Designing a minibinder against the sigma factor CnrH

The target is CnrH, a bacterial sigma factor, one of the proteins that direct RNA polymerase to promoters. Its site is mostly helical, with hydrophobic patches lying among several arginines. All structures and binding effects described here come from computation, and none is measured in a laboratory.

Target sequence: MEHIGTTDAELLTRLADGDQQALALIFDRHAAAVTRYAWALAPTRMDVEEVVQDTFLTAWRKASTITIAQTSMLPWLLVTCRYLAFNANRKQARNRADTLTESDRAHRAGLGGGTERADQAREELRWVMDEIERLEPVDRQICELCLVEGRPYQEVADALGLSVGAVKQRVSRNRARLRKAVTVDEN

The binder has 87 residues and meets the target with two helices. Starting sequence: GPMTRKEIFKKYDKRFQALMKELDKKLEAAEAEFKRRLKNADPDADGEEIREIYQDYEDDVEDDIDDFMFDIGLAKLLMRFELALVQ

In silico complex, binder last:
Amino acid sequence: MEHIGTTDAELLTRLADGDQQALALIFDRHAAAVTRYAWALAPTRMDVEEVVQDTFLTAWRKASTITIAQTSMLPWLLVTCRYLAFNANRKQARNRADTLTESDRAHRAGLGGGTERADQAREELRWVMDEIERLEPVDRQICELCLVEGRPYQEVADALGLSVGAVKQRVSRNRARLRKAVTVDEN
Amino acid sequence: GPMTRKEIFKKYDKRFQALMKELDKKLEAAEAEFKRRLKNADPDADGEEIREIYQDYEDDVEDDIDDFMFDIGLAKLLMRFELALVQ
Repeated sequence: MEHIGTTDAELLTRLADGDQQALALIFDRHAAAVTRYAWALAPTRMDVEEVVQDTFLTAWRKASTITIAQTSMLPWLLVTCRYLAFNANRKQARNRADTLTESDRAHRAGLGGGTERADQAREELRWVMDEIERLEPVDRQICELCLVEGRPYQEVADALGLSVGAVKQRVSRNRARLRKAVTVDEN
Repeated sequence: GPMTRKEIFKKYDKRFQALMKELDKKLEAAEAEFKRRLKNADPDADGEEIREIYQDYEDDVEDDIDDFMFDIGLAKLLMRFELALVQ
């Protein structure tokens, strides 16, 4: 089967040789995923743009030292994004002279927007909760305690009389199931 | 009674921090396993063993991040819902 483009390994080699077009191609391919991840880690939209930019600039600066097996730079980019986002968060914590309002905190958590966004969030949550309700009893309990309430796996394992391994296994399976149900509407 | 907005923010901040800490632990564990396997690989190992070590690491990181992205997304939806209730 024919590839529809240059592999990340090929782009990385070109990047290490100073080819700026390779950086642009890597960015086009992965920026959406890195941005979604940075959104989860960064406190504001402006910080997200900086963290994403710094992630790809770091890839350029360190291209000759990056080793990937064959398929994707994405894992490396996301680990780097995480590191840069944590550094940005630490800088913000140190600069506490800037006072945040509740509106600013809601914006950082991704809660900005009007009535339409609130209605969509309610519908997405209802859909996830409906899927959980349809699960077999043990899986429903695990999803409610682990994913909805966010309880530690050991606490849930103790409460349900299961091993931690059994809880982890069921959580992983149900995440995959629920992820498919939620992402179908994202077009 | 019902939670205040301040209490809801505090509740979900704890949850966000716990999710990020768990991701940190998983990423550190994946990196440690990767380094252990690479160090223990035969210096003359064929490319298939080395490629498998890198591929397993990449898969572990992707899985950990995907799990985190789902968990944090759901937590944000729950926070939005709870905040809307206290309007």

Each design is made from the best one so far, called the template. Edited residues always belong to the binder.

Carrying glutamate in place of Arg15, alanine in place of Met20 and proline in place of Ile72, the binder is predicted to bind worse than the starting template. In the template, Arg15 hydrogen-bonds to the backbone of target Leu147 and Val148, Met20 rests against target Leu41 and Phe86, and Ile72 meets target Ala40. The variant cannot be placed reliably. Lost hydrogen bonds, reduced packing and a helix disrupted by proline could each contribute.

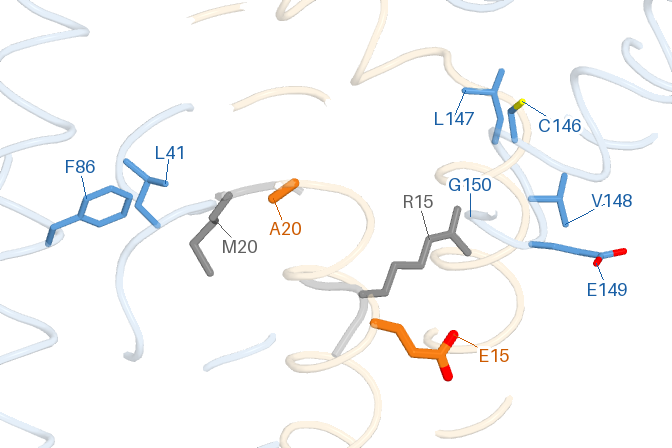
Glutamate in place of Arg15 and alanine in place of Met20, laid onto the template's pose, with old side chains gray, new ones orange and target residues, including Leu41, Phe86, Leu147 and Val148, blue. The close-ups each come from a single predicted structure, whose polar contacts are dashed; the text goes by what most predictions agree on, which may be fewer bonds.

With leucine in place of Arg15 as the only edit, predicted binding suffers. Again no dependable pose emerges. A leucine side chain cannot donate hydrogen bonds to backbone carbonyls, which suggests that the arginine helps anchor the first helix.

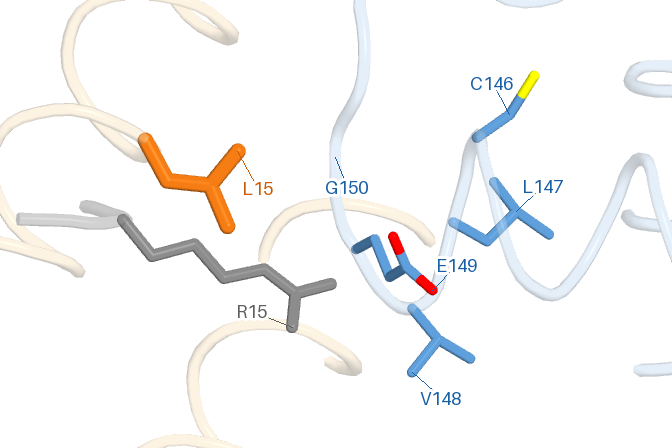
Leucine in place of Arg15, beside target Cys146 through Gly150.

In the presence of threonine in place of Arg15, phenylalanine in place of Met69 and methionine in place of Phe70, modelled binding appears diminished. Besides removing the arginine, these edits alter residues that lie against target Arg36 and Tyr37 (Met69) and target Arg175, Leu178 and Arg179 (Phe70). The new pose is uncertain, and the effects cannot be separated.

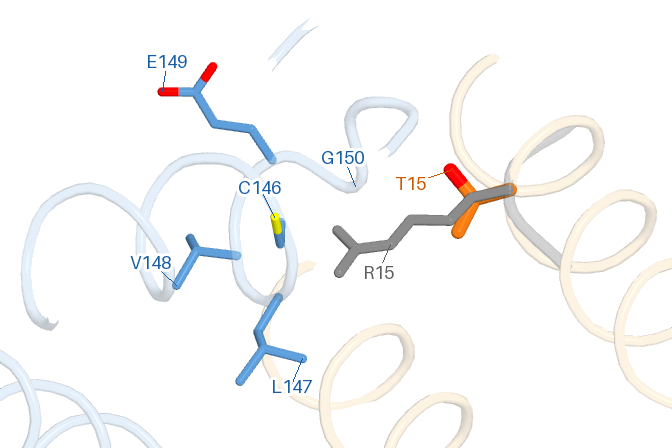
Threonine in place of Arg15, laid onto the template's pose near target Leu147 and Val148.

With glutamate in place of Leu27, binding is expected to stay about level with the template. Packing against target Arg82 gives way to a salt bridge with it, the binder shifts, and its Phe68 leaves target Ala40. Gains and losses may cancel, and the edit is not kept.

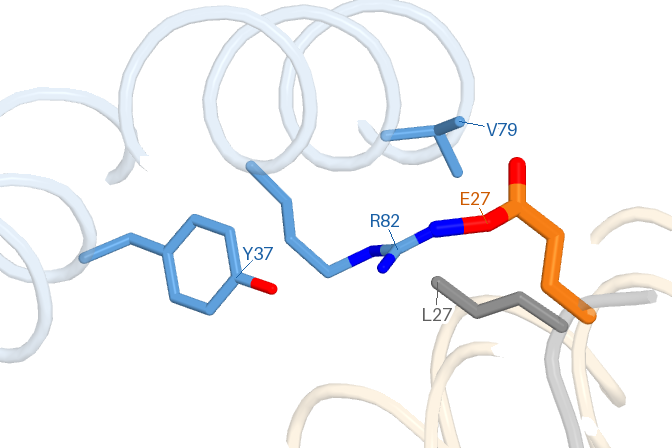
Glutamate in place of Leu27, with target Tyr37, Val79 and Arg82.

Next come glutamate in place of Arg15, aspartate in place of Glu58 and tyrosine in place of Leu78: computed binding deteriorates. In the template, Glu58 hydrogen-bonds to the backbone of target Ala69, and Leu78 sits against target Leu125 and Val148. No trustworthy pose shows what replaces these contacts, though losing Arg15 could be explanation enough.

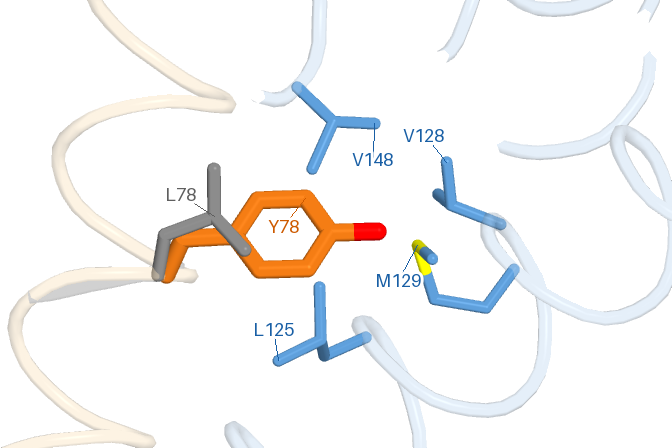
Tyrosine in place of Leu78, laid onto the template's pose among target Leu125, Val128, Met129 and Val148.

Per the model, tyrosine in place of Phe81 probably boosts affinity. The ring keeps its contact with target Leu125 and now also reaches target Arg122. Nearby, binder Arg80 gains a salt bridge with target Glu124, and binder Ala84 meets target Ala118. A ring with a polar tip plausibly suits this border between hydrophobic and charged surface. This design becomes the template.

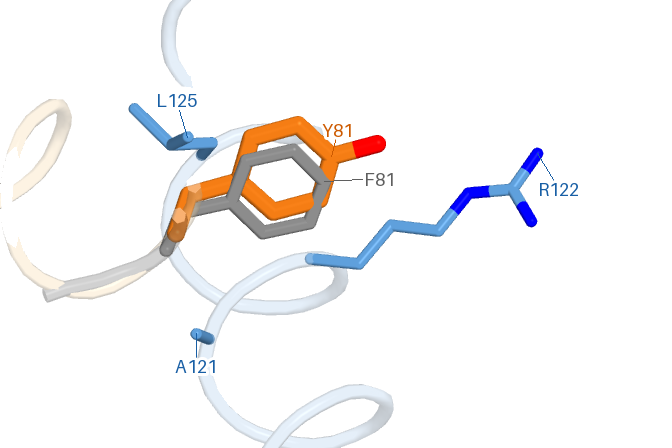
Tyrosine in place of Phe81, with the old binder laid onto the new pose beside target Ala121, Arg122 and Leu125.

Carrying leucine in place of Met20, phenylalanine in place of Gly73 and alanine in place of Arg80, the binder is predicted to bind better than the template. Position 20 touches target Arg82 before and after. Phe73 reaches target Val182, where glycine has no steady partner, and position 80 trades its salt bridge for contact with target Leu111. Added hydrophobic contact and a steadier helix without glycine may help, but no single edit can be credited. All three are carried forward.

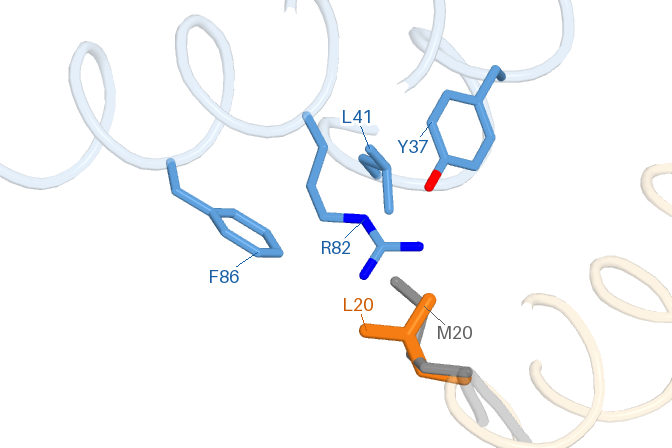
Leucine in place of Met20, with target Tyr37, Leu41, Arg82 and Phe86.

As for alanine in place of Lys6, predicted binding is essentially unaffected. Neither side chain makes lasting contact with the target, which likely explains the indifference. The template keeps lysine.

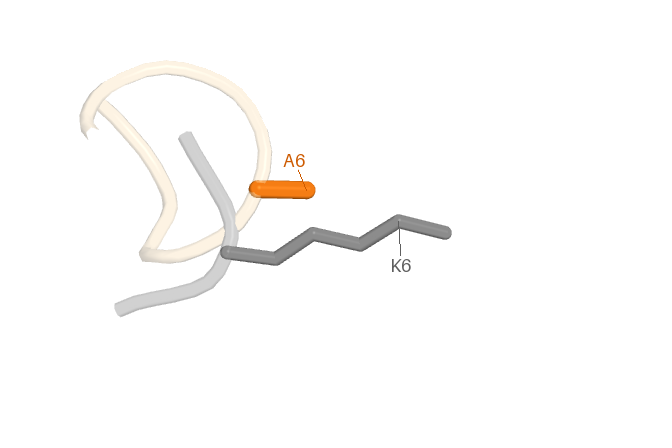
Alanine in place of Lys6, with no target residue near enough to draw.

In the presence of tyrosine in place of Phe34 and glutamine in place of Met69, modelled binding appears diminished. Phe34 lies against target Thr71 and Ser72, whereas tyrosine only grazes Thr71. Met69 covers target Trp39 and Ala40, whereas glutamine keeps only Ala40. The binder shifts, its Ile50 leaving target Gly5 and its Tyr54 leaving target Thr7 and Asp8. Either edit could be responsible.

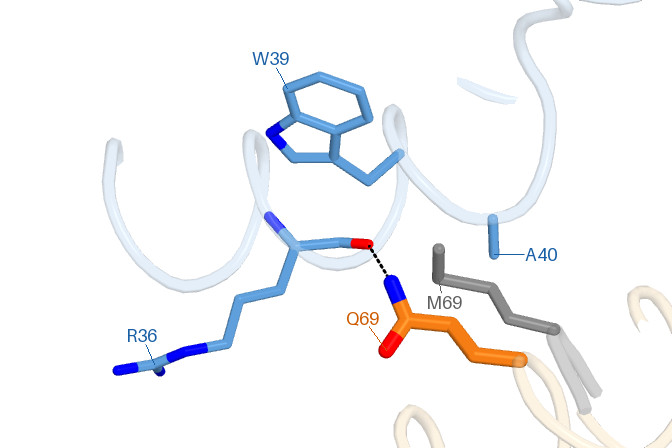
Glutamine in place of Met69, with target Arg36, Trp39 and Ala40.

Once glutamine in place of Met69 is considered alone, binding is expected to decrease. Glutamine scarcely reaches target Trp39 and Ala40, and the same contacts of binder Ile50 and Tyr54 disappear. The two side chains are similar in length, so this patch probably prefers methionine's nonpolar character.

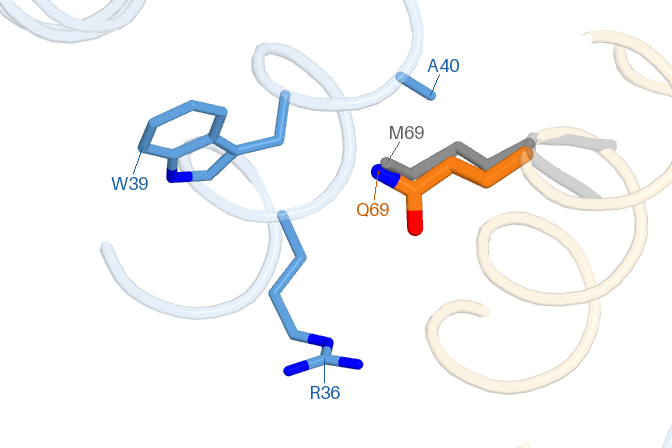
Glutamine in place of Met69 as a single edit, beside target Arg36, Trp39 and Ala40.

Now take lysine in place of Asp66: computed binding holds about steady. Aspartate forms a salt bridge with target Arg36 and, through its backbone, a hydrogen bond to target Arg179, while lysine merely brushes Arg179. The binder shifts, bringing its Leu20 onto target Leu41 and its Leu27 onto target Arg82, which may compensate. The template is unchanged.

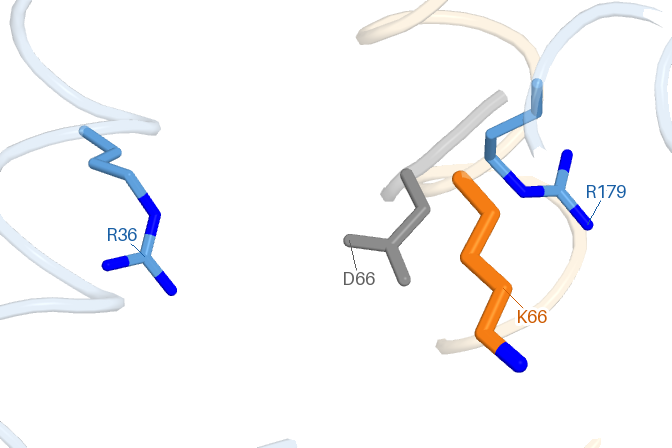
Lysine in place of Asp66, with target Arg36 and Arg179.

Per the model, tryptophan in place of Leu77 probably lowers affinity. Tryptophan keeps leucine's contacts with target Ala121, Glu124 and Leu125, adding Val128 and a hydrogen bond to Glu124. Yet the binder moves, and its Glu31, Phe34 and Ile50 lose target Pro75, Ser72 and Gly5, respectively. The bulky ring seems to gain local contact at the expense of the overall fit.

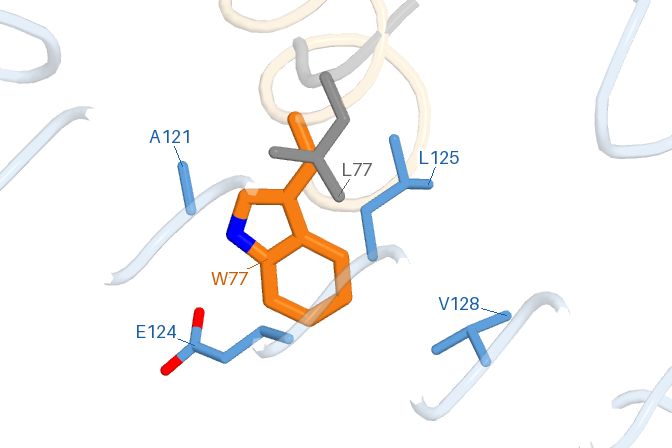
Tryptophan in place of Leu77, with target Ala121, Glu124, Leu125 and Val128.

Carrying aspartate in place of Glu62 and lysine in place of Asp66, the binder is predicted to bind better than the template. The shorter acid keeps the salt bridge to target Arg36 but gives up target Ala32 and Ala33. Position 66 loses its salt bridge, and lysine lies against target Arg36 and Arg179 despite their like charge. Binder Phe68 gains target Leu41, but the contacts do not clearly explain the improvement. Lysine alone is about neutral, so either Asp62 or the combination matters. Both edits enter the template.

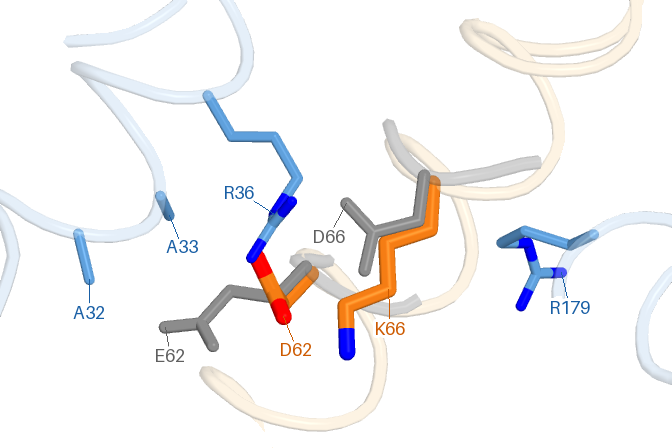
Aspartate in place of Glu62 and lysine in place of Asp66, with target Ala32, Ala33, Arg36 and Arg179.

With tyrosine in place of Phe34 on its own, predicted binding suffers greatly. The ring keeps target Thr71 but loses Ser72, and binder Ile50 and Tyr54 again come away from target Gly5, Thr7 and Asp8. The added hydroxyl, favorable at binder position 81, apparently fits poorly against this loop.

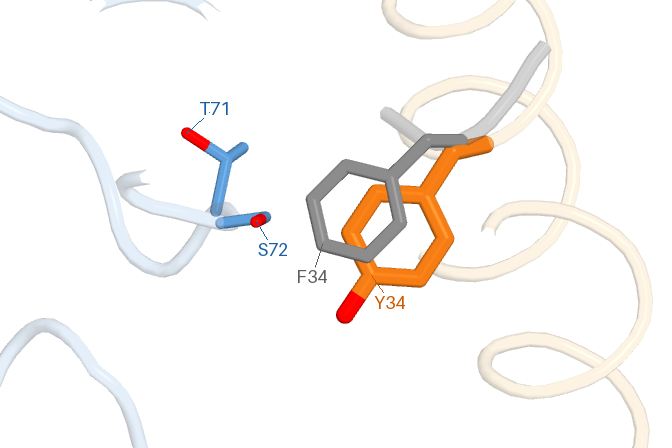
Tyrosine in place of Phe34, with target Thr71 and Ser72.

In the presence of serine in place of Met69, modelled binding appears diminished. In this template, methionine rests on target Arg36 and Ala40, which serine hardly reaches. As with glutamine, a polar side chain seems unable to supply the same packing.

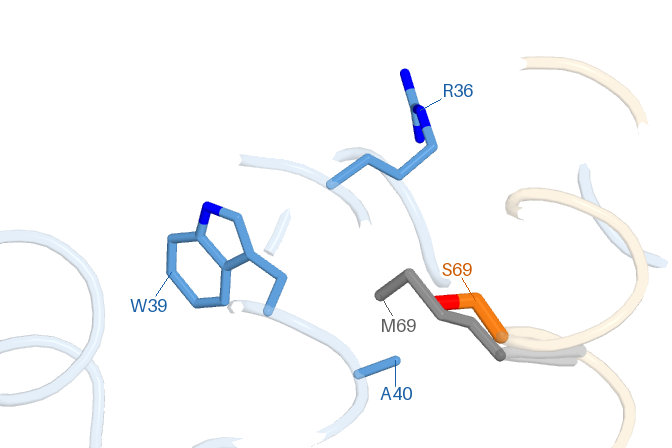
Serine in place of Met69, with target Arg36, Trp39 and Ala40.

With phenylalanine in place of Leu27, binding is expected to increase relative to the template. The ring retains leucine's contact with target Leu78 and adds target Tyr37. A larger, aromatic side chain probably fills this hydrophobic patch better than leucine or the glutamate tried earlier. The edit is kept.

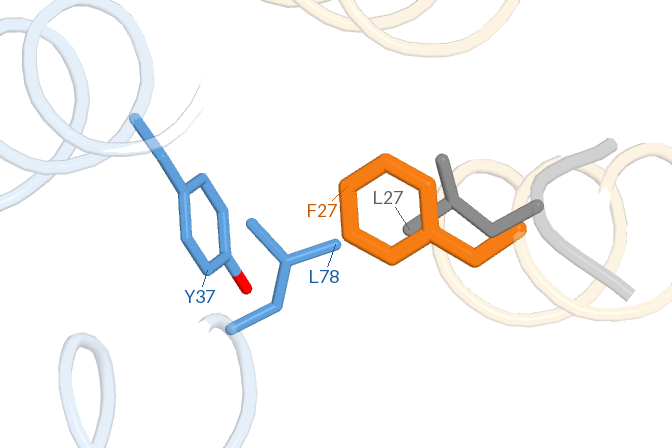
Phenylalanine in place of Leu27, with target Tyr37 and Leu78.

This last design is the best overall, with a confidently modelled interface and predicted binding far better than at the start. Its edits give it Leu20, Phe27, Asp62, Lys66, Phe73, Ala80 and Tyr81.

Final sequence: GPMTRKEIFKKYDKRFQALLKELDKKFEAAEAEFKRRLKNADPDADGEEIREIYQDYEDDVDDDIKDFMFDIFLAKLLMAYELALVQ

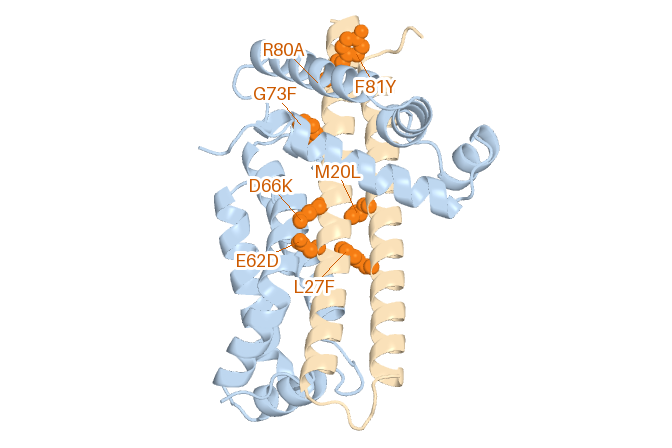
The whole final complex, with the target pale blue, the binder pale orange and side chains that differ from the start as orange spheres.

On the binder's first helix, the predictions favor arginine at 15 to hydrogen-bond to the backbone of target Leu147 and Val148, phenylalanine at 27 against target Tyr37 and Leu78, and phenylalanine at 34 against target Thr71 and Ser72. On the second, they favor nonpolar methionine at 69 over target Trp39 and Ala40, with leucine at 77 and tyrosine at 81 around target Leu125. Binder Asp24, Asp62, Asp67 and Asp71 pair with target arginines, although only position 62 is varied among them. An acid is not needed at 66, where lysine is favored together with Asp62.

The predictions disfavor replacing Arg15, adding a hydroxyl at 34, putting a polar side chain at 69 or enlarging 77 to tryptophan. They also favor keeping binder Tyr54 seated on target Thr7 and Asp8, since its departure repeatedly accompanies weaker predicted binding.